Student: A tryptophan stands out in one of the target's loops. What protein is this, and what binder do we start from?

Tutor: The target is a YCII-related domain-containing protein from Acidobacteriaceae, possibly just one domain of it, and the binder is a 70-residue minibinder. Structures and rankings here all come from computation, and no affinity is measured.

Student: Then these are our sequences.

Target: MPPTRPRAENIPRNLKPYFIALFRAGERWNQTEGAEDLPAQQLTFLRTQFEAGVYRAAGPITDGGPISAMAIIEADSLEAAKSVAAQDPAVVAARLVVEVHTALLPALDAVRAEY

Starting binder: SESEEEEVKKLLRKIAKEKGFKNFREFHLLFLLFMFLMNRKGLSPEEVYKILKNSSKEEILERARRAARQ

Computed backbone of the complex, before any changes:
């Protein structure tokens, strides 16, 4: 945080570290073989990570840009967050590439895509 | 529920095969539309399947893009 800002009055308190995963098309995103099973495998993976408290939010990015999906990850380190995000079946199959960034946010309640 | 999730997975695979969905982007659009119809229209997985079974691939993709903008 640069010291040129006024102190604290408009800055949220109790910021917590989270990791933001951003997904975009990978080298094999157009590959037909095996692609029909990947959404189902991703659904299972996402449910597992939400139940474990590792993914706190996830969903598609719908603006038609190069980023196709995102997740907010709670993990002990950037390396742990990268490791979990890399286990996404679509990333393993090179249909997606993920990049992971450190963020500070107010503590999140559990958030799910189901409603 | 886990039972409903398995039904959704099964039906998504059926539609993908029946309509010739090819790449991951197309499967994602199908998934988005399926979820939209269940959540926004209150349809069961089977009811959604019946709707999509009677649509062409291009109709499904266009509806999915429209739903994503909402």
């Amino acid at each position: 945080m640069p010291p040129t800002r006024p102190r604290a009055e408009n800055i949220p308190r109790n910021l917590k570290p989270y990791f933001i995963a951003l997904f975009r098309a990978g080298e094999r995103w157009n590959q037909t073989e095996g692609a029909e099973d990947l959404p189902a495998q991703q659904l299972t993976f996402l449910r597992t990570q939400f139940e474990a408290g590792v993914y706190r939010a996830a969903g598609p990015i719908t603006d038609g840009g190069p980023i196709s999906a995102m997740a907010i990850i709670e993990a002990d380190s950037l390396e742990a967050a990268k490791s979990v995000a890399a286990q996404d079946p679509a990333v393993v199959a090179a249909r997606l590439v993920v990049e992971v960034h450190t963020a500070l946010l107010p503590a999140l309640d559990a958030v799910r895509a189901e409603y | 529920s886990e039972s409903e999730e398995e039904e959704v997975k099964k039906l998504l695979r059926k539609i993908a095969k029946e309509k010739g969905f090819k790449n991951f982007r197309e499967f994602h659009l199908l998934f988005l539309l399926f979820m939209f119809l269940m959540n926004r229209k209150g349809l069961s997985p089977e009811e959604v399947y019946k709707i999509l079974k009677n649509s062409s691939k291009e109709e499904i993709l266009e509806r999915a893009r429209r739903a994503a903008r909402q």

Each mutant is made from the template, the best binder so far, and compared with it. What does Y49G, in helix 3, do?

Tutor: It ranks about the same, so the template stays. Neither version has a reliable placement on the target, leaving no contacts to compare.

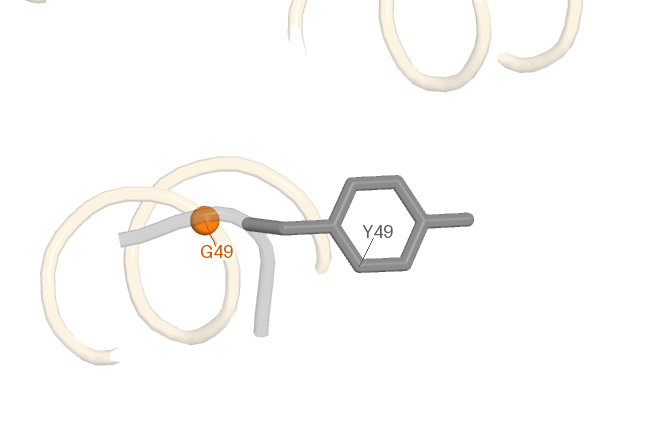
Y49G, with the old side chain gray and the new orange; target residues, blue in close-ups, are too distant to appear. Only one of the repeated predictions is pictured each time, with dashes for its possible hydrogen bonds; a bond that most other predictions lack is treated as absent in the text.

Student: What about F27L, in helix 2?

Tutor: It ranks higher and becomes the template. The binder now settles into a defined position, with L27 against target A35, E36 and P39. Leucine may fit where a rigid ring is too bulky.

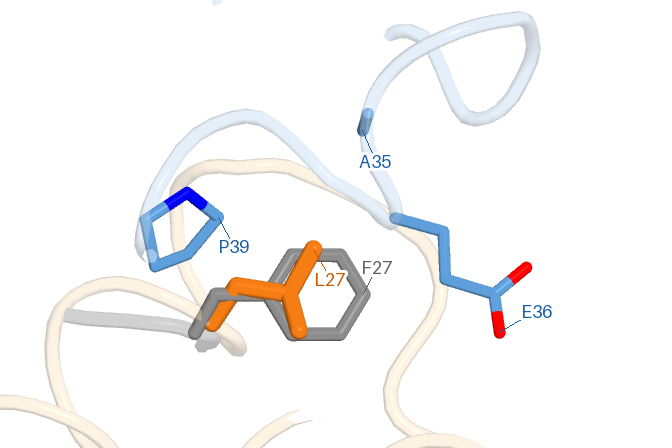
F27L beside target A35, E36 and P39.

Student: And R25Q, in the same helix?

Tutor: Predicted binding is weaker. R25 lies against target W29, shares a backbone hydrogen bond with it, and hydrogen-bonds to target N30. With glutamine the placement becomes uncertain, perhaps because a shorter side chain covers the tryptophan less well.

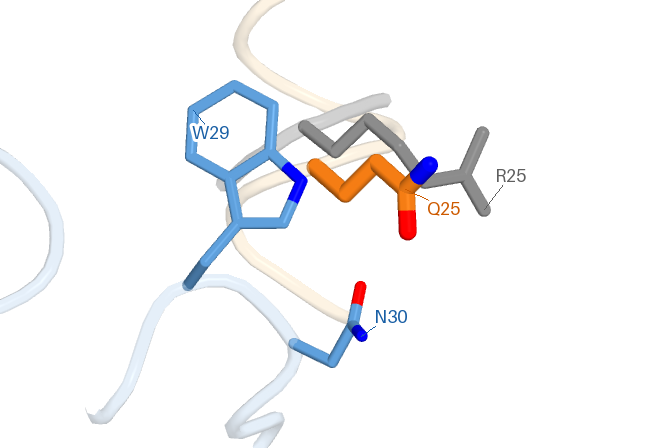
R25Q beside target W29 and N30.

Student: Suppose we make K22S/R25A/L32M.

Tutor: That is computed to be unfavorable, and no dependable binding mode remains. In the template, loop residue K22 touches target T32, R25 meets target W29 and N30, and L32 in helix 2 touches target P60. The blame cannot be divided among the substitutions.

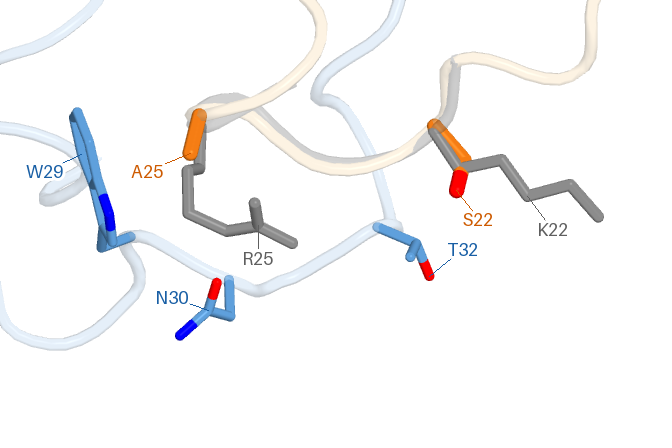
R25A and K22S, laid onto the earlier pose, with target W29, N30 and T32.

Student: How does R25S fare?

Tutor: It ranks lower. Serine still touches target W29 and hydrogen-bonds to N30, but the backbone bond to W29 disappears. A long side chain may help seat this part of the binder.

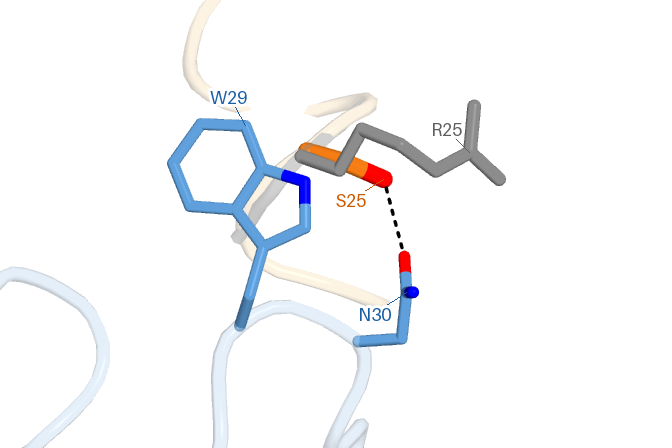
R25S with target W29 and N30.

Student: What happens with K9Q, in helix 1?

Tutor: It is a poorer predicted binder, with no clear placement. K9 rests against target A40 and L43 and hydrogen-bonds to T44. Glutamine may lack the reach to do both.

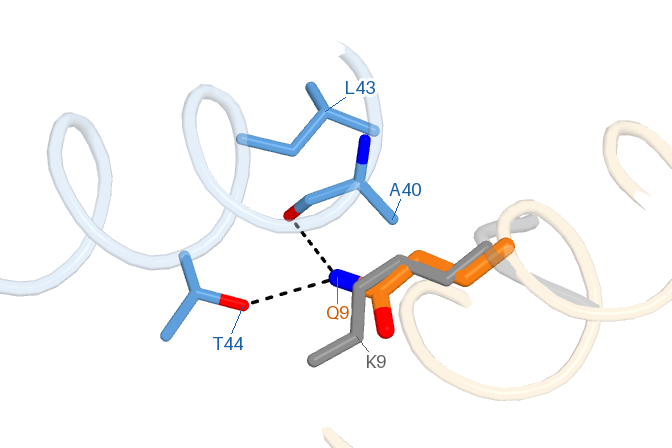
K9Q near target A40, L43 and T44.

Student: And E5N, a turn earlier?

Tutor: This mutant is expected to be a weaker binder, and its position is unresolved. E5 touches target L43 and forms a salt bridge with target R47, which neutral asparagine cannot make.

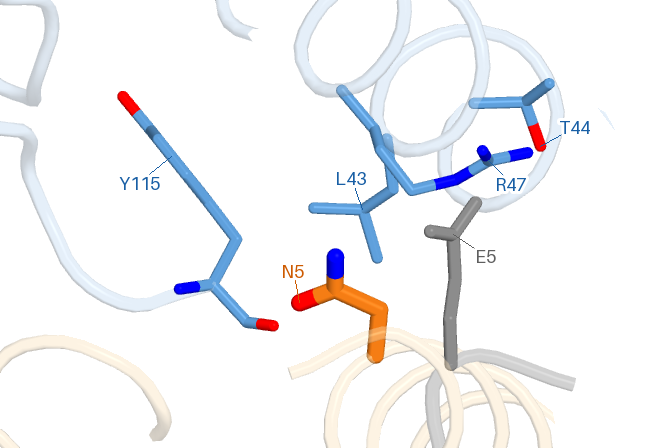
E5N near target L43, T44, R47 and Y115.

Student: What does L27Y give?

Tutor: It ranks lower. Leucine's fit against target A35, E36 and P39 gives way to an uncertain placement, as with the original phenylalanine. That suggests little room for a ring.

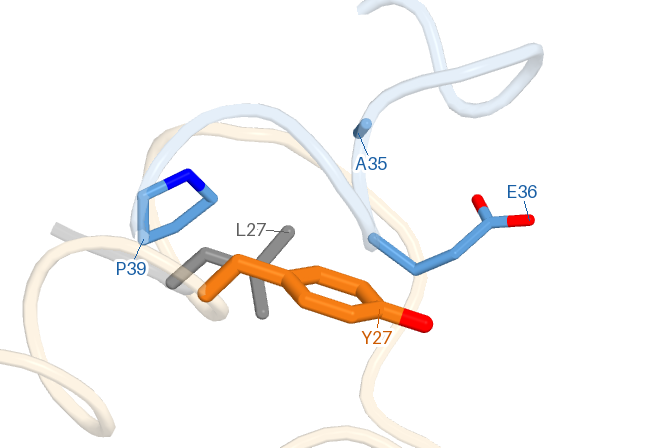
L27Y beside target A35, E36 and P39.

Student: How about K22R, in the loop before helix 2?

Tutor: Predicted binding is essentially unchanged, and we keep the template. Either long, basic side chain touches target T32. Binder E2 gains a salt bridge with target R47, without evident benefit.

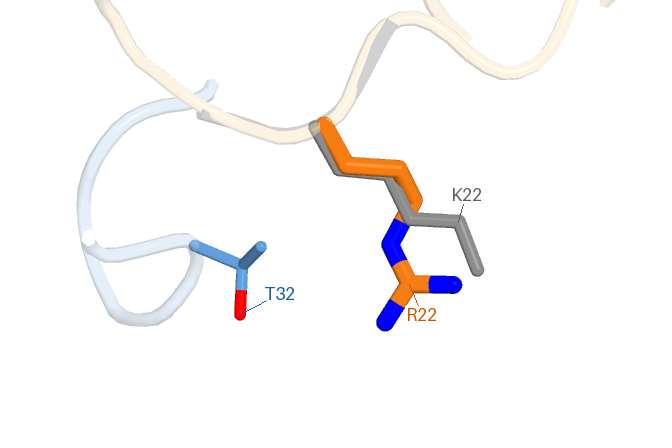
K22R next to target T32.

Student: What about A16H, in helix 1?

Tutor: Predicted binding is much stronger, making this the template. Alanine has no consistent contact, whereas histidine lies against target T32 and E36 and hydrogen-bonds to both, plausibly anchoring the helix.

The binder also shifts. Its K9 moves from target A40 to D37, its R13 meets target E36, and its F21 backbone hydrogen-bonds to target T32. Binder E5 loses the salt bridge with target R47, so that pair appears dispensable here.

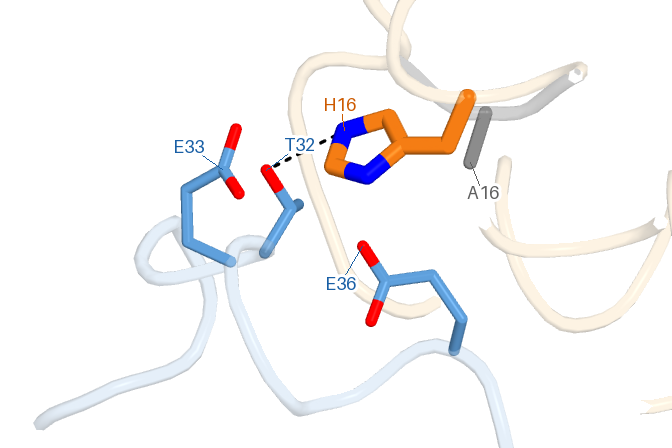
A16H, with the old binder laid onto the new pose, beside target T32, E33 and E36.

Student: And N23F, just before helix 2?

Tutor: It ranks far lower, and the docking becomes unreliable. N23 nestles against target W29 and N30. A large, nonpolar ring may crowd that loop or disturb the start of the binder's helix.

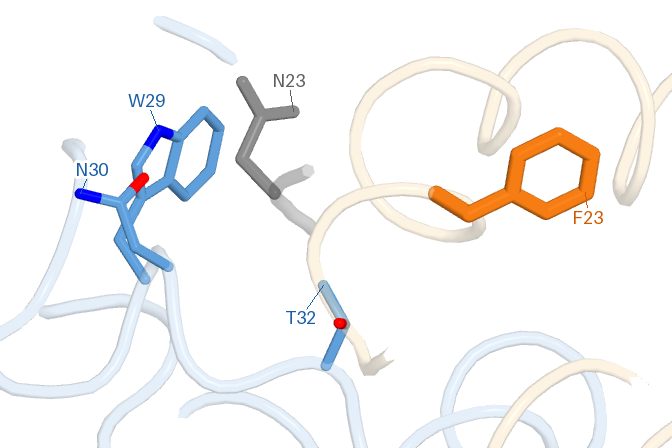
N23F, laid onto the earlier pose, with target W29, N30 and T32.

Student: What does L27W do?

Tutor: It is a much poorer predicted binder. L27 now sits among target T32, A35 and E36, while tryptophan yields no settled arrangement. Every aromatic tried here behaves that way, pointing to a size limit.

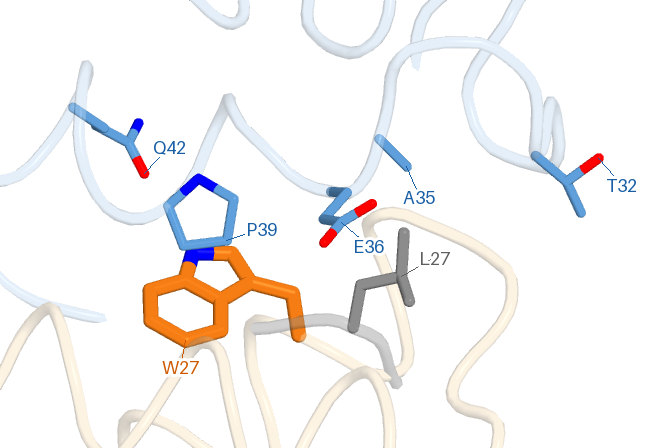
L27W among target T32, A35, E36, P39 and Q42.

Student: How does the loop substitution F21I compare?

Tutor: It is computed to be strongly unfavorable, although its backbone bond to target T32 survives. Binder H16 loses its hydrogen bond to target E36, and binder L27 trades target T32 for P39. The phenylalanine may act indirectly, holding these neighbors in position.

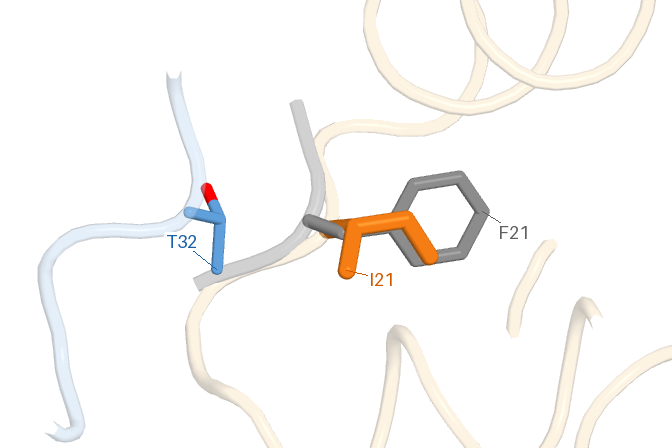
F21I next to target T32.

Student: And F31I, in helix 2?

Tutor: Predicted binding is far weaker, with no trustworthy placement. F31 covers target P39, A40 and L43, a nonpolar patch on a helix. The smaller, branched isoleucine probably cannot span it.

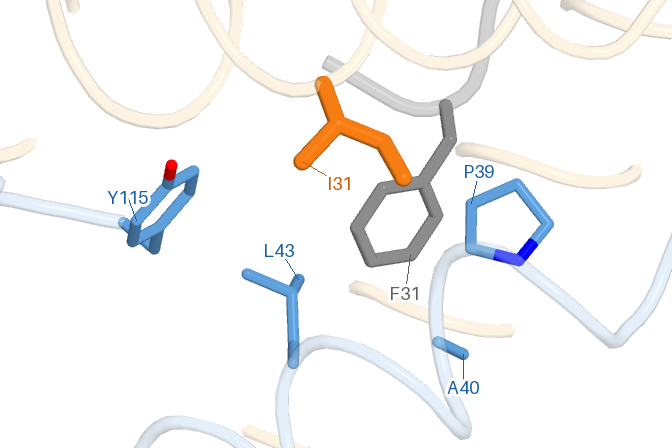
F31I near target P39, A40, L43 and Y115.

Student: What comes of F24Y/R25M/R65K?

Tutor: It ranks higher, and all three substitutions enter the template. In helix 2, Y24 keeps phenylalanine's backbone bond to target W29 and its contacts with target W29, L38, P39, A90, R95 and L96, while adding a hydrogen bond to Q42.

M25 gives up arginine's hydrogen bond to the target G65 backbone, but stays against W29 and reaches target P60 and S68. In helix 4, K65 touches target T62, where arginine has no steady partner. Binder H28 also meets target P60. No single substitution can be credited.

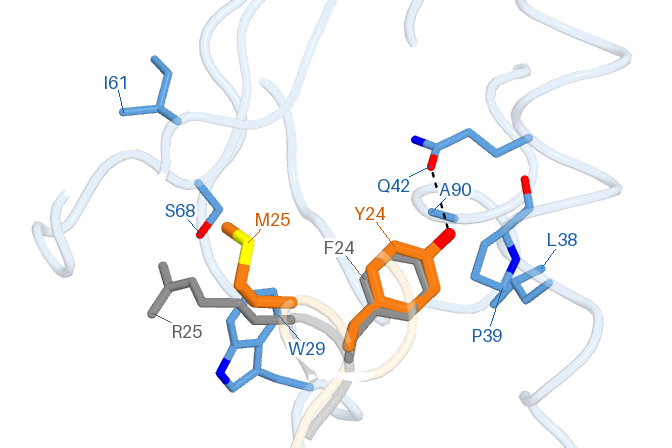
F24Y and R25M with target W29, L38, P39, Q42, I61, S68 and A90.

Student: What about H16R/N23E/K65M?

Tutor: That mutant is expected to be a far weaker binder, and its placement is in doubt. It replaces the histidine bonded to target T32 and E36, the asparagine beside target W29 and N30, and the lysine at target T62. Any of these could be responsible.

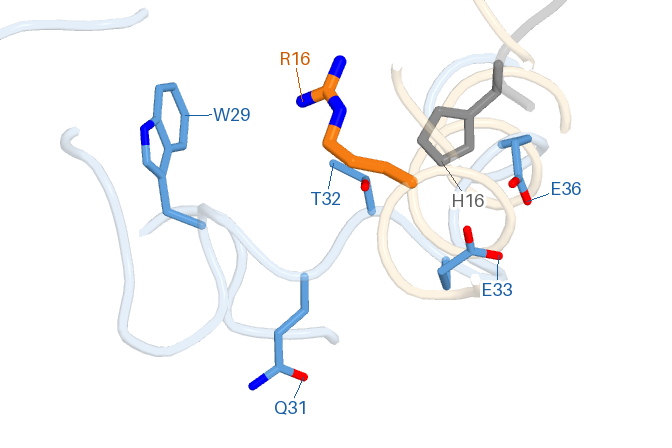
H16R, laid onto the earlier pose, with target W29, Q31, T32, E33 and E36.

Student: And R13K, in helix 1?

Tutor: It ranks about level, so the template is retained. Both residues touch target E36, and either positive side chain seems to suit that acidic neighbor.

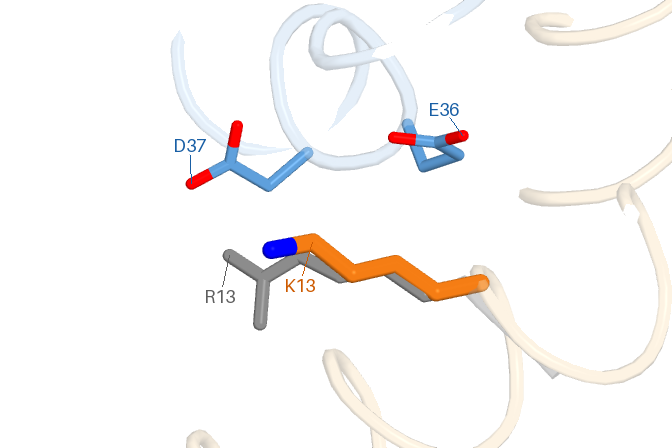
R13K near target E36 and D37.

Student: Which design is best overall?

Tutor: The one carrying A16H/F24Y/R25M/F27L/R65K. It ranks far higher than the start, and its interface is predicted with confidence.

Final binder: SESEEEEVKKLLRKIHKEKGFKNYMELHLLFLLFMFLMNRKGLSPEEVYKILKNSSKEEILERAKRAARQ

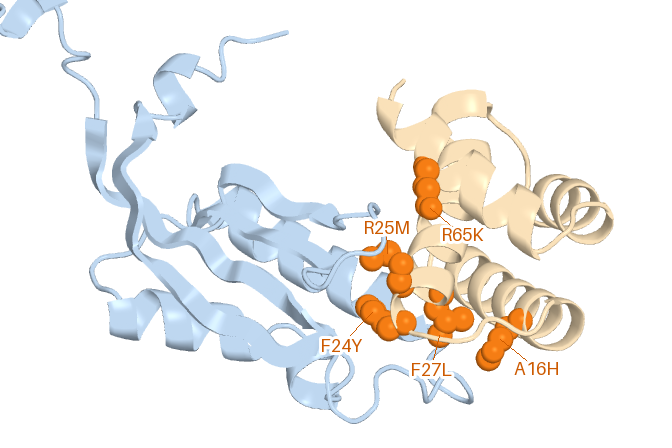
The final complex, with the target pale blue, the binder pale orange and side chains that differ from the start as orange spheres.

Student: So what does this target want from a binder?

Tutor: The predictions favor a largely nonpolar face on binder helix 2. Position 24 takes an aromatic ring among target W29, L38, P39 and L96, with tyrosine also reaching Q42. Position 25 suits a long side chain against target W29, and position 27 a compact leucine. Phenylalanine at 31 covers target P39, A40 and L43, while binder H28 and L32 meet target P60.

Alongside, they favor histidine at binder position 16, hydrogen-bonded to target T32 and E36, with phenylalanine at 21 and a small asparagine at 23. Lysine and arginine appear interchangeable at 13 and 22. They disfavor aromatics at 27, phenylalanine at 23, isoleucine at 21 or 31, and serine or glutamine at 25. Judging from the earlier pose alone, they also disfavor glutamine at 9 and asparagine at 5.